Researcher: The target is the putative alkaline shock family protein YloU from Actinomycetes, possibly just one domain of it: MGDEPTAADLVASAARSVPGVRDLHGGAMGEVATYLPGRRVAGVRVQDHRCSVHVVIDWEAGIAETAERVRAAVRPLVDGPVDVTVEDIADPAPAQDATGA

The starting binder is a nanobody, numbered sequentially along its chain: QVQLVESGGGSVQAGGSLRLSCAASGQTSSIISMGWFRQAPGKEREGVAALITVVGITYYADSVKGRFTVSLDNAKNTVYLQMNSLKPEDTALYYCAALLIGGRGGWTPGGMDYWGQGTQVTVSA

Here is the predicted structure of the unmutated complex.
């Protein structure tokens, strides 16, 4: 039964919840991830005393400010320093009028 | 599966206050953040306030900072938006939204896992 979230799941979820974060990013070669039975959590590496989180940030968002918000949101979930890497800045999104699907 | 039901919308004069509620039901233990978006006629849906439930951290749009407060009642699985000092510019359809653990995307209109049906807030000059 895989209902219990892992540390990587919680970290990924907290990072995704920070306004200005468009998505997580697994690195240029897909190398940043936590591997779990039958799945992986891209953009998060949780080790004994360190956590790395790699993100894509919205065009309009402040890079340093958003990265600090991610660190702050993740810090209570892990034991040790949190390293946040901004892998990319997303182009301005198409209009959000997604009511049309 | 999660369902979100908003209430508390209505009409008020500028300077007034309203409190919106959003009750979550279903697999609520999977919710990692909740909050509010709004959409005025002819405008894009925009984020208003967010709360990361597991750590209690909140964020606000610059246009509402100091006037709006988001909070959570864990016992009732209900998130609130207290809206004070309302302005005509706050007139919009307000949506409750949630992110669940294990999803993709971010805190954006296109990235949210669940939405409520929306509740109208109208602020008269």
């Amino acid at each position: 039964m895989g209902d219990e979230p892992t540390a990587a799941d919680l970290v990924a979820s907290a990072a995704r919840s920070v306004p200005g974060v468009r998505d997580l990013h697994g690195g240029a070669m897909g190398e940043v991830a936590t591997y779990l039975p039958g799945r992986r959590v891209a953009g998060v590496r949780v080790q004994d005393h360190r956590c790395s989180v790699h993100v894509v940030i919205d065009w309009e968002a402040g890079i340093a400010e958003t990265a600090e918000r991610v660190r702050a949101a993740v810090r209570p979930l892990v034991d040790g320093p949190v390293d946040v890497t901004v892998e990319d800045i997303a182009d301005p999104a198409p209009a959000q009028d997604a009511t049309g699907a | 599966q999660v369902q979100l039901v908003e209430s508390g919308g209505g009409s008020v004069q500028a300077g007034g206050s309203l409190r919106l509620s959003c009750a979550a039901s279903g697999q609520t233990s999977s919710i990692i953040s909740m909050g509010w978006f709004r959409q005025a006629p002819g405008k894009e849906r925009e984020g208003v306030a967010a709360l990361i439930t597991v750590v209690g951290i909140t964020y606000y749009a610059d246009s509402v900072k100091g006037r709006f407060t988001v909070s959570l009642d864990n016992a009732k699985n209900t998130v609130y938006l207290q809206m004070n000092s309302l302005k005509p510019e706050d007139t919009a359809l307000y949506y409750c939204a949630a992110l669940l653990i294990g999803g993709r995307g971010g805190w954006t209109p296109g990235g949210m896992d669940y939405w409520g049906q929306g509740t109208q807030v109208t602020v008269s000059a």

How does it sit?

Modeller: Every structure and outcome here is computed, not measured. The binder's CDR1 meets S13 and S17 on a target helix, while CDR2 covers target V18, P19, R69, A73, P76 and L77. CDR3 reaches target P5, D9 and L10, and hydrogen bonds through its backbone to R16, R22 and D23. Binder R104 and D113 form salt bridges with target D23 and R16, respectively.

Researcher: True or false: V55->T + G103->M would boost predicted affinity.

Modeller: True, it goes up, and this candidate becomes the reference. In CDR2, T55 only grazes target L77, where valine lay against P76 and L77. M103 keeps glycine's backbone bond to target R16. Binder W107 gains backbone bonds to target G20 and V21, which may outweigh the lost packing, but neither mutation can be credited alone.

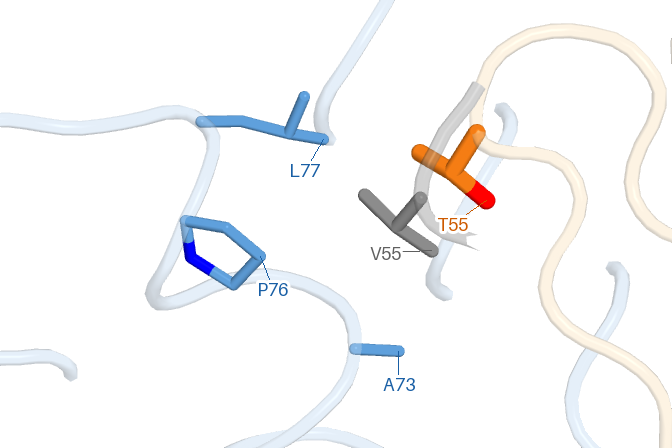
V55->T beside target A73, P76 and L77, with the old side chain gray, the new one orange and target residues blue. Only one of the repeated predictions is pictured each time, with dashes for its possible hydrogen bonds; a bond that most other predictions lack is treated as absent in the text.

Researcher: Is L99->F + G111->R expected to enhance or reduce affinity?

Modeller: Reduce it, so the reference stays. F99 adds target S17 to leucine's contact with R16, but R111 presses a positive charge against target R22, which glycine only brushed. Binder S33, L100 and R104 also lose hydrogen bonds. Repulsion and crowding in CDR3 are plausible causes.

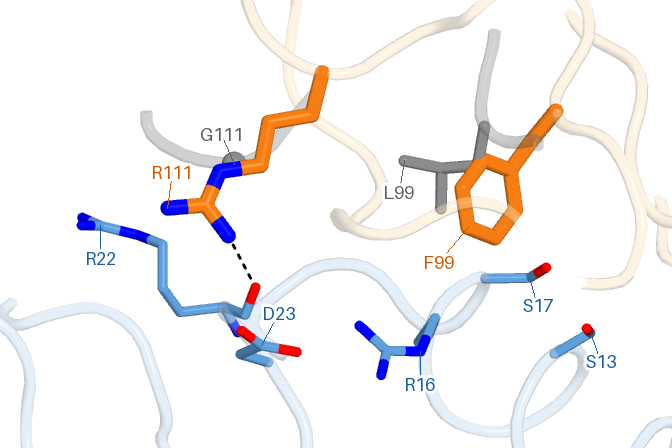
L99->F + G111->R with target R16, S17 and R22.

Researcher: Is the predicted effect of G105->E + T108->N positive, negative or null?

Modeller: Strongly negative, and no reliable binding arrangement emerges. In the reference, G105's backbone bonds to target R16 and D23, while T108 lies against G20, V21, R22 and D58 and hydrogen bonds to R22. Glutamate might repel D23 or strain the loop, and asparagine lacks threonine's methyl group for packing.

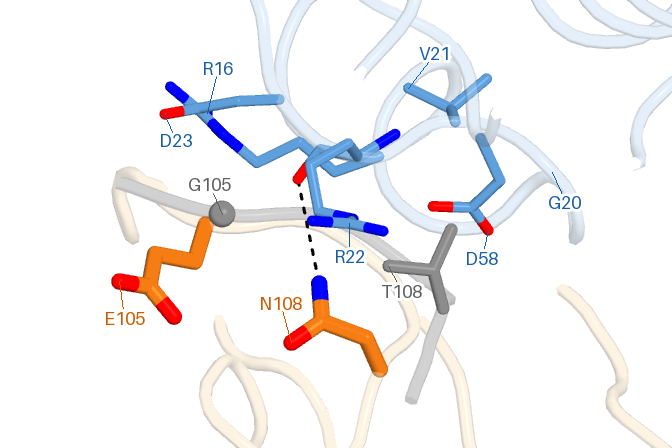
G105->E + T108->N with target R16, R22, D23 and D58.

Researcher: What's the verdict on I101->E + R104->Y?

Modeller: Unfavourable, with much weaker predicted binding. I101 rested on target D9, whereas E101 merely skims R16, perhaps because the two acids repel. Y104 gives up arginine's backbone bond to target R16 and salt bridge to D23, though that need not be what drives the drop.

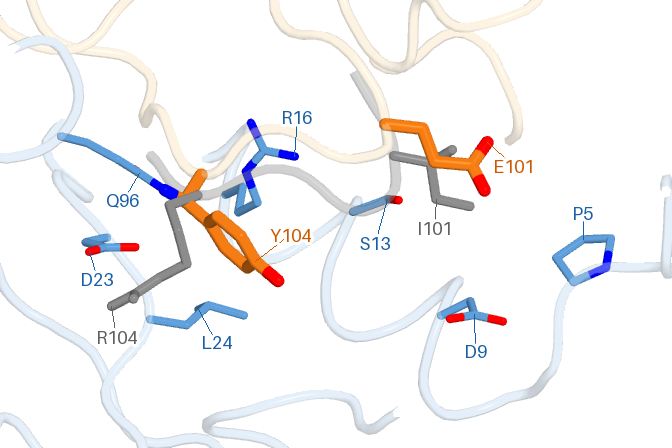
I101->E + R104->Y with target D9, R16 and D23.

Researcher: Does the I32->L + S33->L variant enhance modelled binding?

Modeller: No, it reduces it, and the binder docks differently. In CDR1, L32 adds target A14 to isoleucine's contact with S13. L33 has no hydroxyl to replace serine's hydrogen bond to target S17 and ends up against P5. Losing that small polar anchor may explain the move.

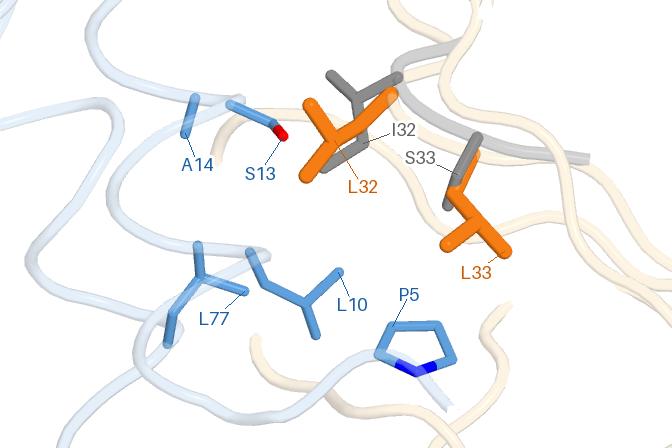
I32->L + S33->L near target P5, S13 and A14, with the old binder laid onto the new pose.

Researcher: True or false: G105->D + G110->E would raise predicted affinity.

Modeller: False; it falls sharply, and the binder's placement becomes uncertain. G110 only brushed target R22, and an acid might seem to suit that arginine. But G105 bonded to target R16 and D23, and both acids tried there fare badly, hinting at trouble with D23's charge or the loop's shape.

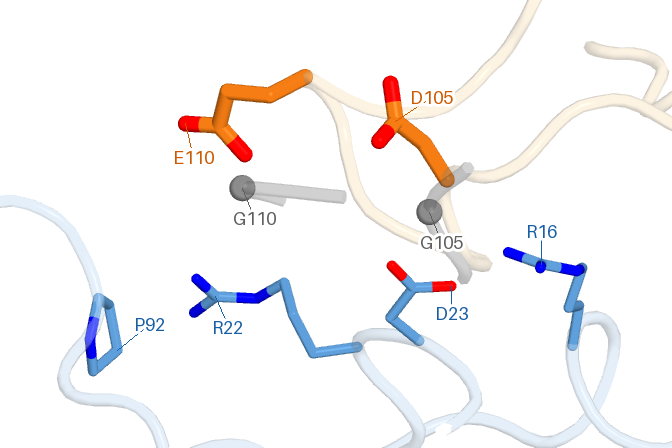
G105->D + G110->E with target R16, R22 and D23.

Researcher: Should we expect L99->E + G111->L to enhance or reduce affinity?

Modeller: Reduce it greatly, with no dependable pose. L99 lay against target R16, and G111 grazed R22. Glutamate could pair with arginine, but sacrifices leucine's nonpolar surface. Both candidates that enlarge G111 lose ground, so space may be tight there, although both also change L99.

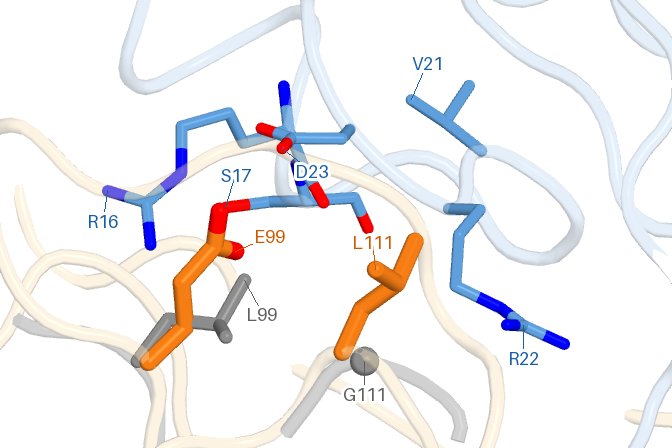
L99->E + G111->L laid onto the reference pose, near target R16, S17 and R22.

Researcher: Is the computed effect of I101->E + M103->W positive, negative or null?

Modeller: Very negative, leaving no convincing complex. Glutamate again replaces the isoleucine resting on target D9, which adds to the suspicion of charge repulsion. M103 bonded to target R16 through its backbone, and tryptophan's bulk might disturb that.

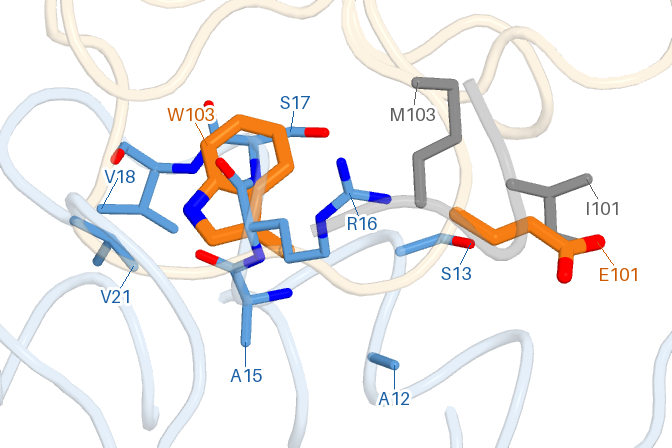
I101->E + M103->W laid onto the reference pose, near target S13, R16 and S17.

Researcher: How does S33->D + R104->K fare?

Modeller: Unfavourably, with far weaker binding predicted. Yet D33 keeps the hydrogen bond to target S17 and adds packing there, while K104 keeps both the backbone bond to R16 and the salt bridge to D23. The contacts don't explain this one.

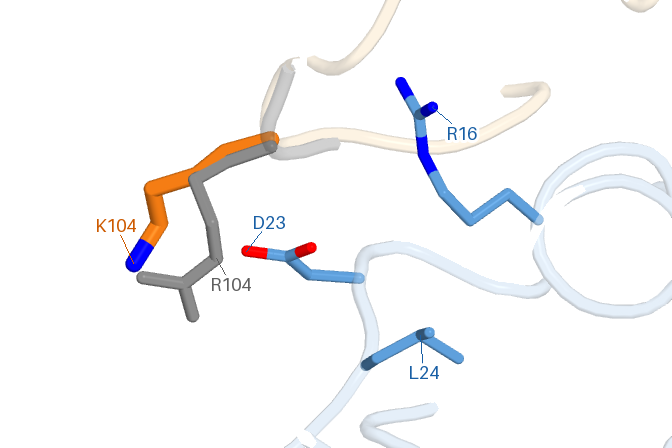
R104->K with target R16, D23 and L24.

Researcher: Does I52->H + T108->M improve predicted binding?

Modeller: No, it weakens it greatly, and the binder finds no clear position. In CDR2, I52 sat against target A14 and S17, where a polar ring may fit poorly. Methionine also lacks the hydroxyl that T108 can offer target R22.

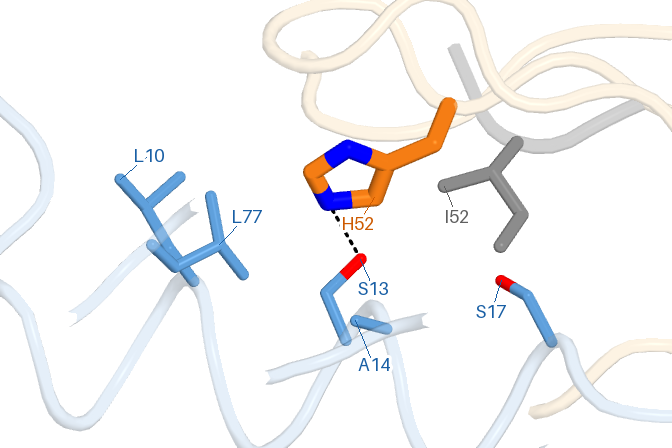
I52->H with target S13, A14 and S17.

Researcher: True or false: I52->D + Y59->K would boost computed affinity.

Modeller: False; it drops steeply, with no trustworthy pose. I52 covered target A14 and S17, and Y59 covered V18, P19 and R69. Burying charges on this largely uncharged surface is probably costly, and lysine could also repel R69.

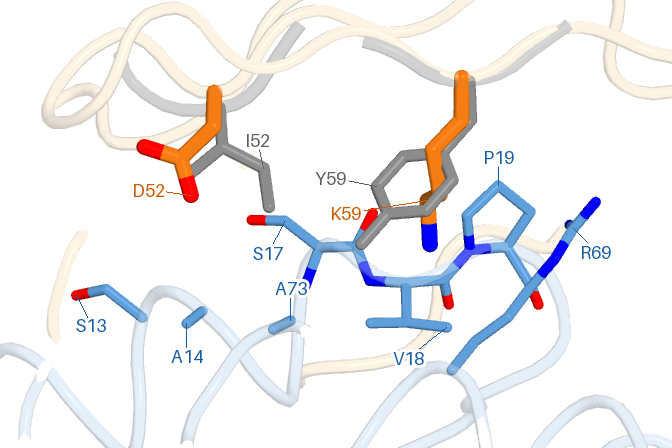
I52->D + Y59->K laid onto the reference pose, near target A14, S17, P19 and R69.

Researcher: Is R104->S + G106->S expected to be enhancing or reducing?

Modeller: Enhancing, and this becomes the reference. S104 keeps the backbone bond to target R16 but drops the D23 salt bridge. S106 lies against target R22, where glycine made a backbone bond. The pose shifts: binder T55, L99 and I101 gain contact with target P76, S17 and L10, respectively, while L99, L100 and M103 loosen from R16. The added packing may compensate, and the salt bridge appears dispensable.

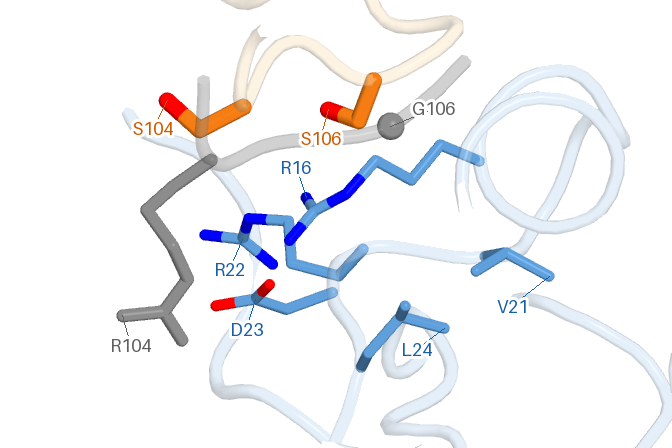
R104->S + G106->S with target R16, R22 and D23.

Researcher: Is the predicted effect of I32->L + V54->L positive, negative or null?

Modeller: Heavily negative. L32 again touches target A14 as well as S13, and L54 meets L10, where valine only skimmed L77. These extra contacts don't account for the loss. I32->L appears in both this and an earlier setback, so isoleucine's shape may matter.

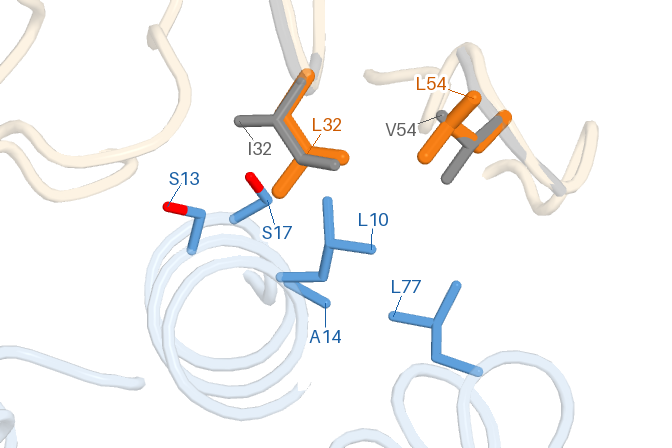
I32->L + V54->L with target L10, S13, A14 and L77.

Researcher: What's the verdict on I32->P + L100->R?

Modeller: Unfavourable, with much weaker modelled binding. P32 still meets target S13, but R100 makes no lasting contact, where leucine grazed S13. Binder I101 loses target L10, and G102 loses its backbone bond to S13, despite some gains at R16. Proline's rigidity or arginine's charge could be unsettling the loops.

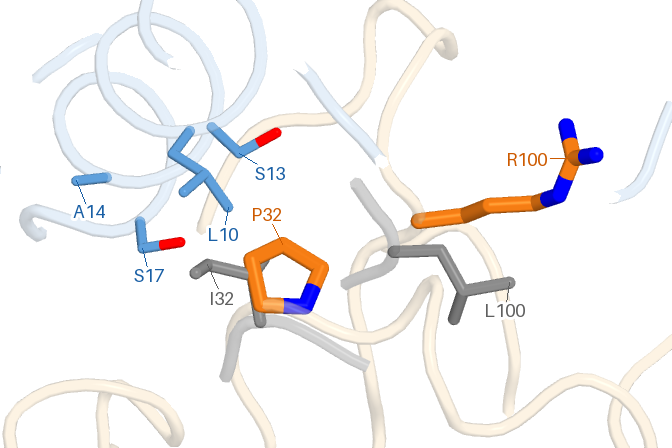
I32->P + L100->R with target L10, S13 and A14.

Researcher: Does the S33->V + Y59->L variant enhance predicted binding?

Modeller: No, it reduces it severely, and the pose is unresolved. Valine cannot supply S33's side-chain hydrogen bond to target S17, and leucine lacks the flat ring that Y59 set against P19 and R69. Being nonpolar may not be enough at 59.

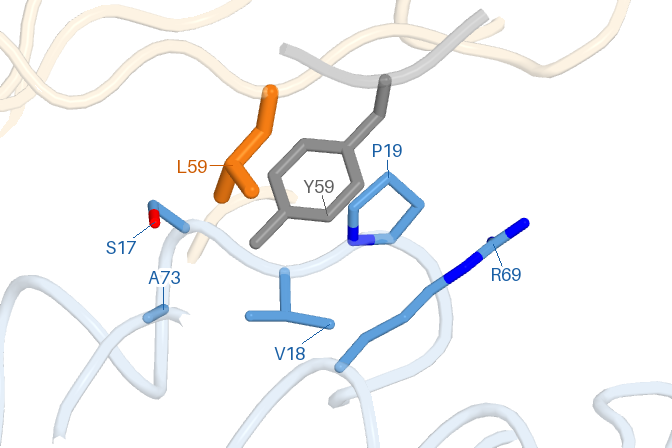
Y59->L with target V18, P19 and R69.

Researcher: True or false: G102->M + M103->G would boost predicted affinity.

Modeller: True, it rises, and this is the new reference. M102 trades glycine's backbone bond to target S13 for packing against P5 and D9. Position 103 only brushes target R16 with either residue. Moving methionine along by one plausibly puts its flexible side chain where there is surface to cover.

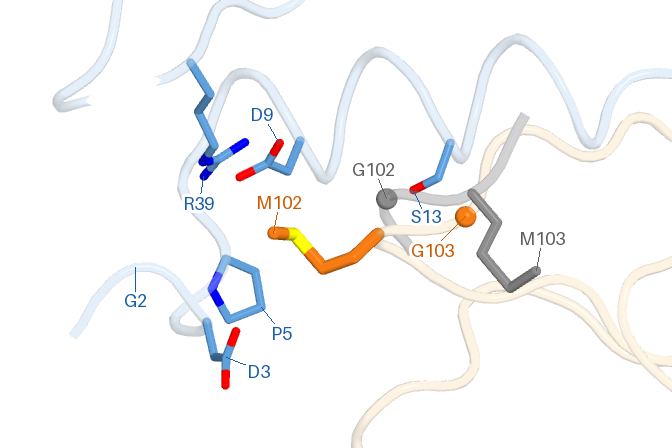
G102->M + M103->G with target P5, D9 and S13.

Researcher: Is S106->A + W107->D expected to enhance or reduce affinity?

Modeller: Reduce it drastically, leaving no credible pose. In the reference, S106 hydrogen bonds to the backbone of target R22, and W107 covers S17 and P19 while bonding backbone to backbone with R16. Alanine removes the hydroxyl and aspartate replaces a broad ring with a charge, so either could be responsible.

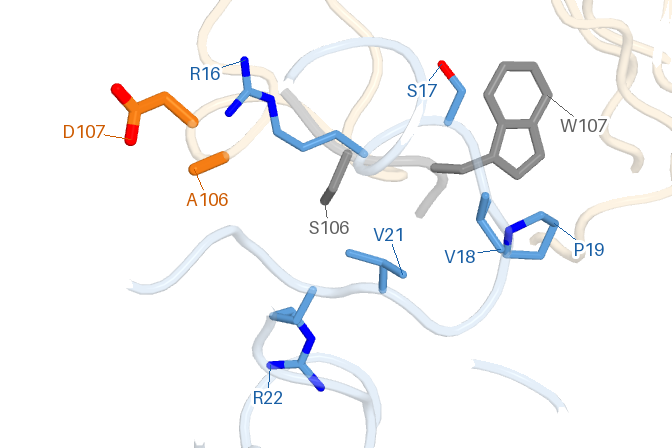
S106->A + W107->D laid onto the reference pose, near target R16, S17, P19 and R22.

Researcher: Which design comes out best overall?

Modeller: The one carrying V55->T + G102->M + R104->S + G106->S, with 103 back to glycine. It is predicted to bind far better than the start, with a confidently modelled interface: QVQLVESGGGSVQAGGSLRLSCAASGQTSSIISMGWFRQAPGKEREGVAALITVTGITYYADSVKGRFTVSLDNAKNTVYLQMNSLKPEDTALYYCAALLIMGSGSWTPGGMDYWGQGTQVTVSA

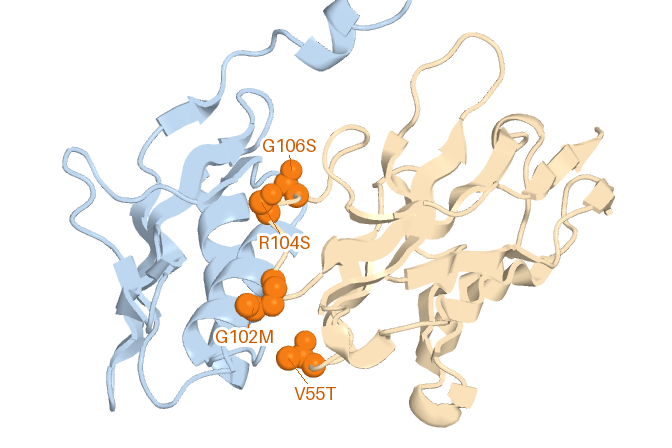
The whole final complex, with the target pale blue, the binder pale orange and side chains that differ from the start as orange spheres.

Researcher: So what does this target want from a binder?

Modeller: The predictions favour close, mostly uncharged contacts around target S17. There the binder offers a small hydrogen-bonding S33, aliphatic I52 and L99, and aromatic W107, which also covers target P19 and bonds to R16's backbone. Binder I32 rests on target S13, and Y59's ring spans V18, P19 and R69. Toward the edges, they favour nonpolar I101 and M102 over target P5 and D9, T55 against P76 and L77, and a small polar S106 at R22, with serine also at 104.

They disfavour acids at binder 101 and 105, charges at 52, 59, 99 and 107, bulk at 111, and replacing I32, S33 or T108. Since mutations come in pairs, each preference is an inference, but preserving packing and the shape of CDR3 looks more promising than adding charges to match the target's arginines.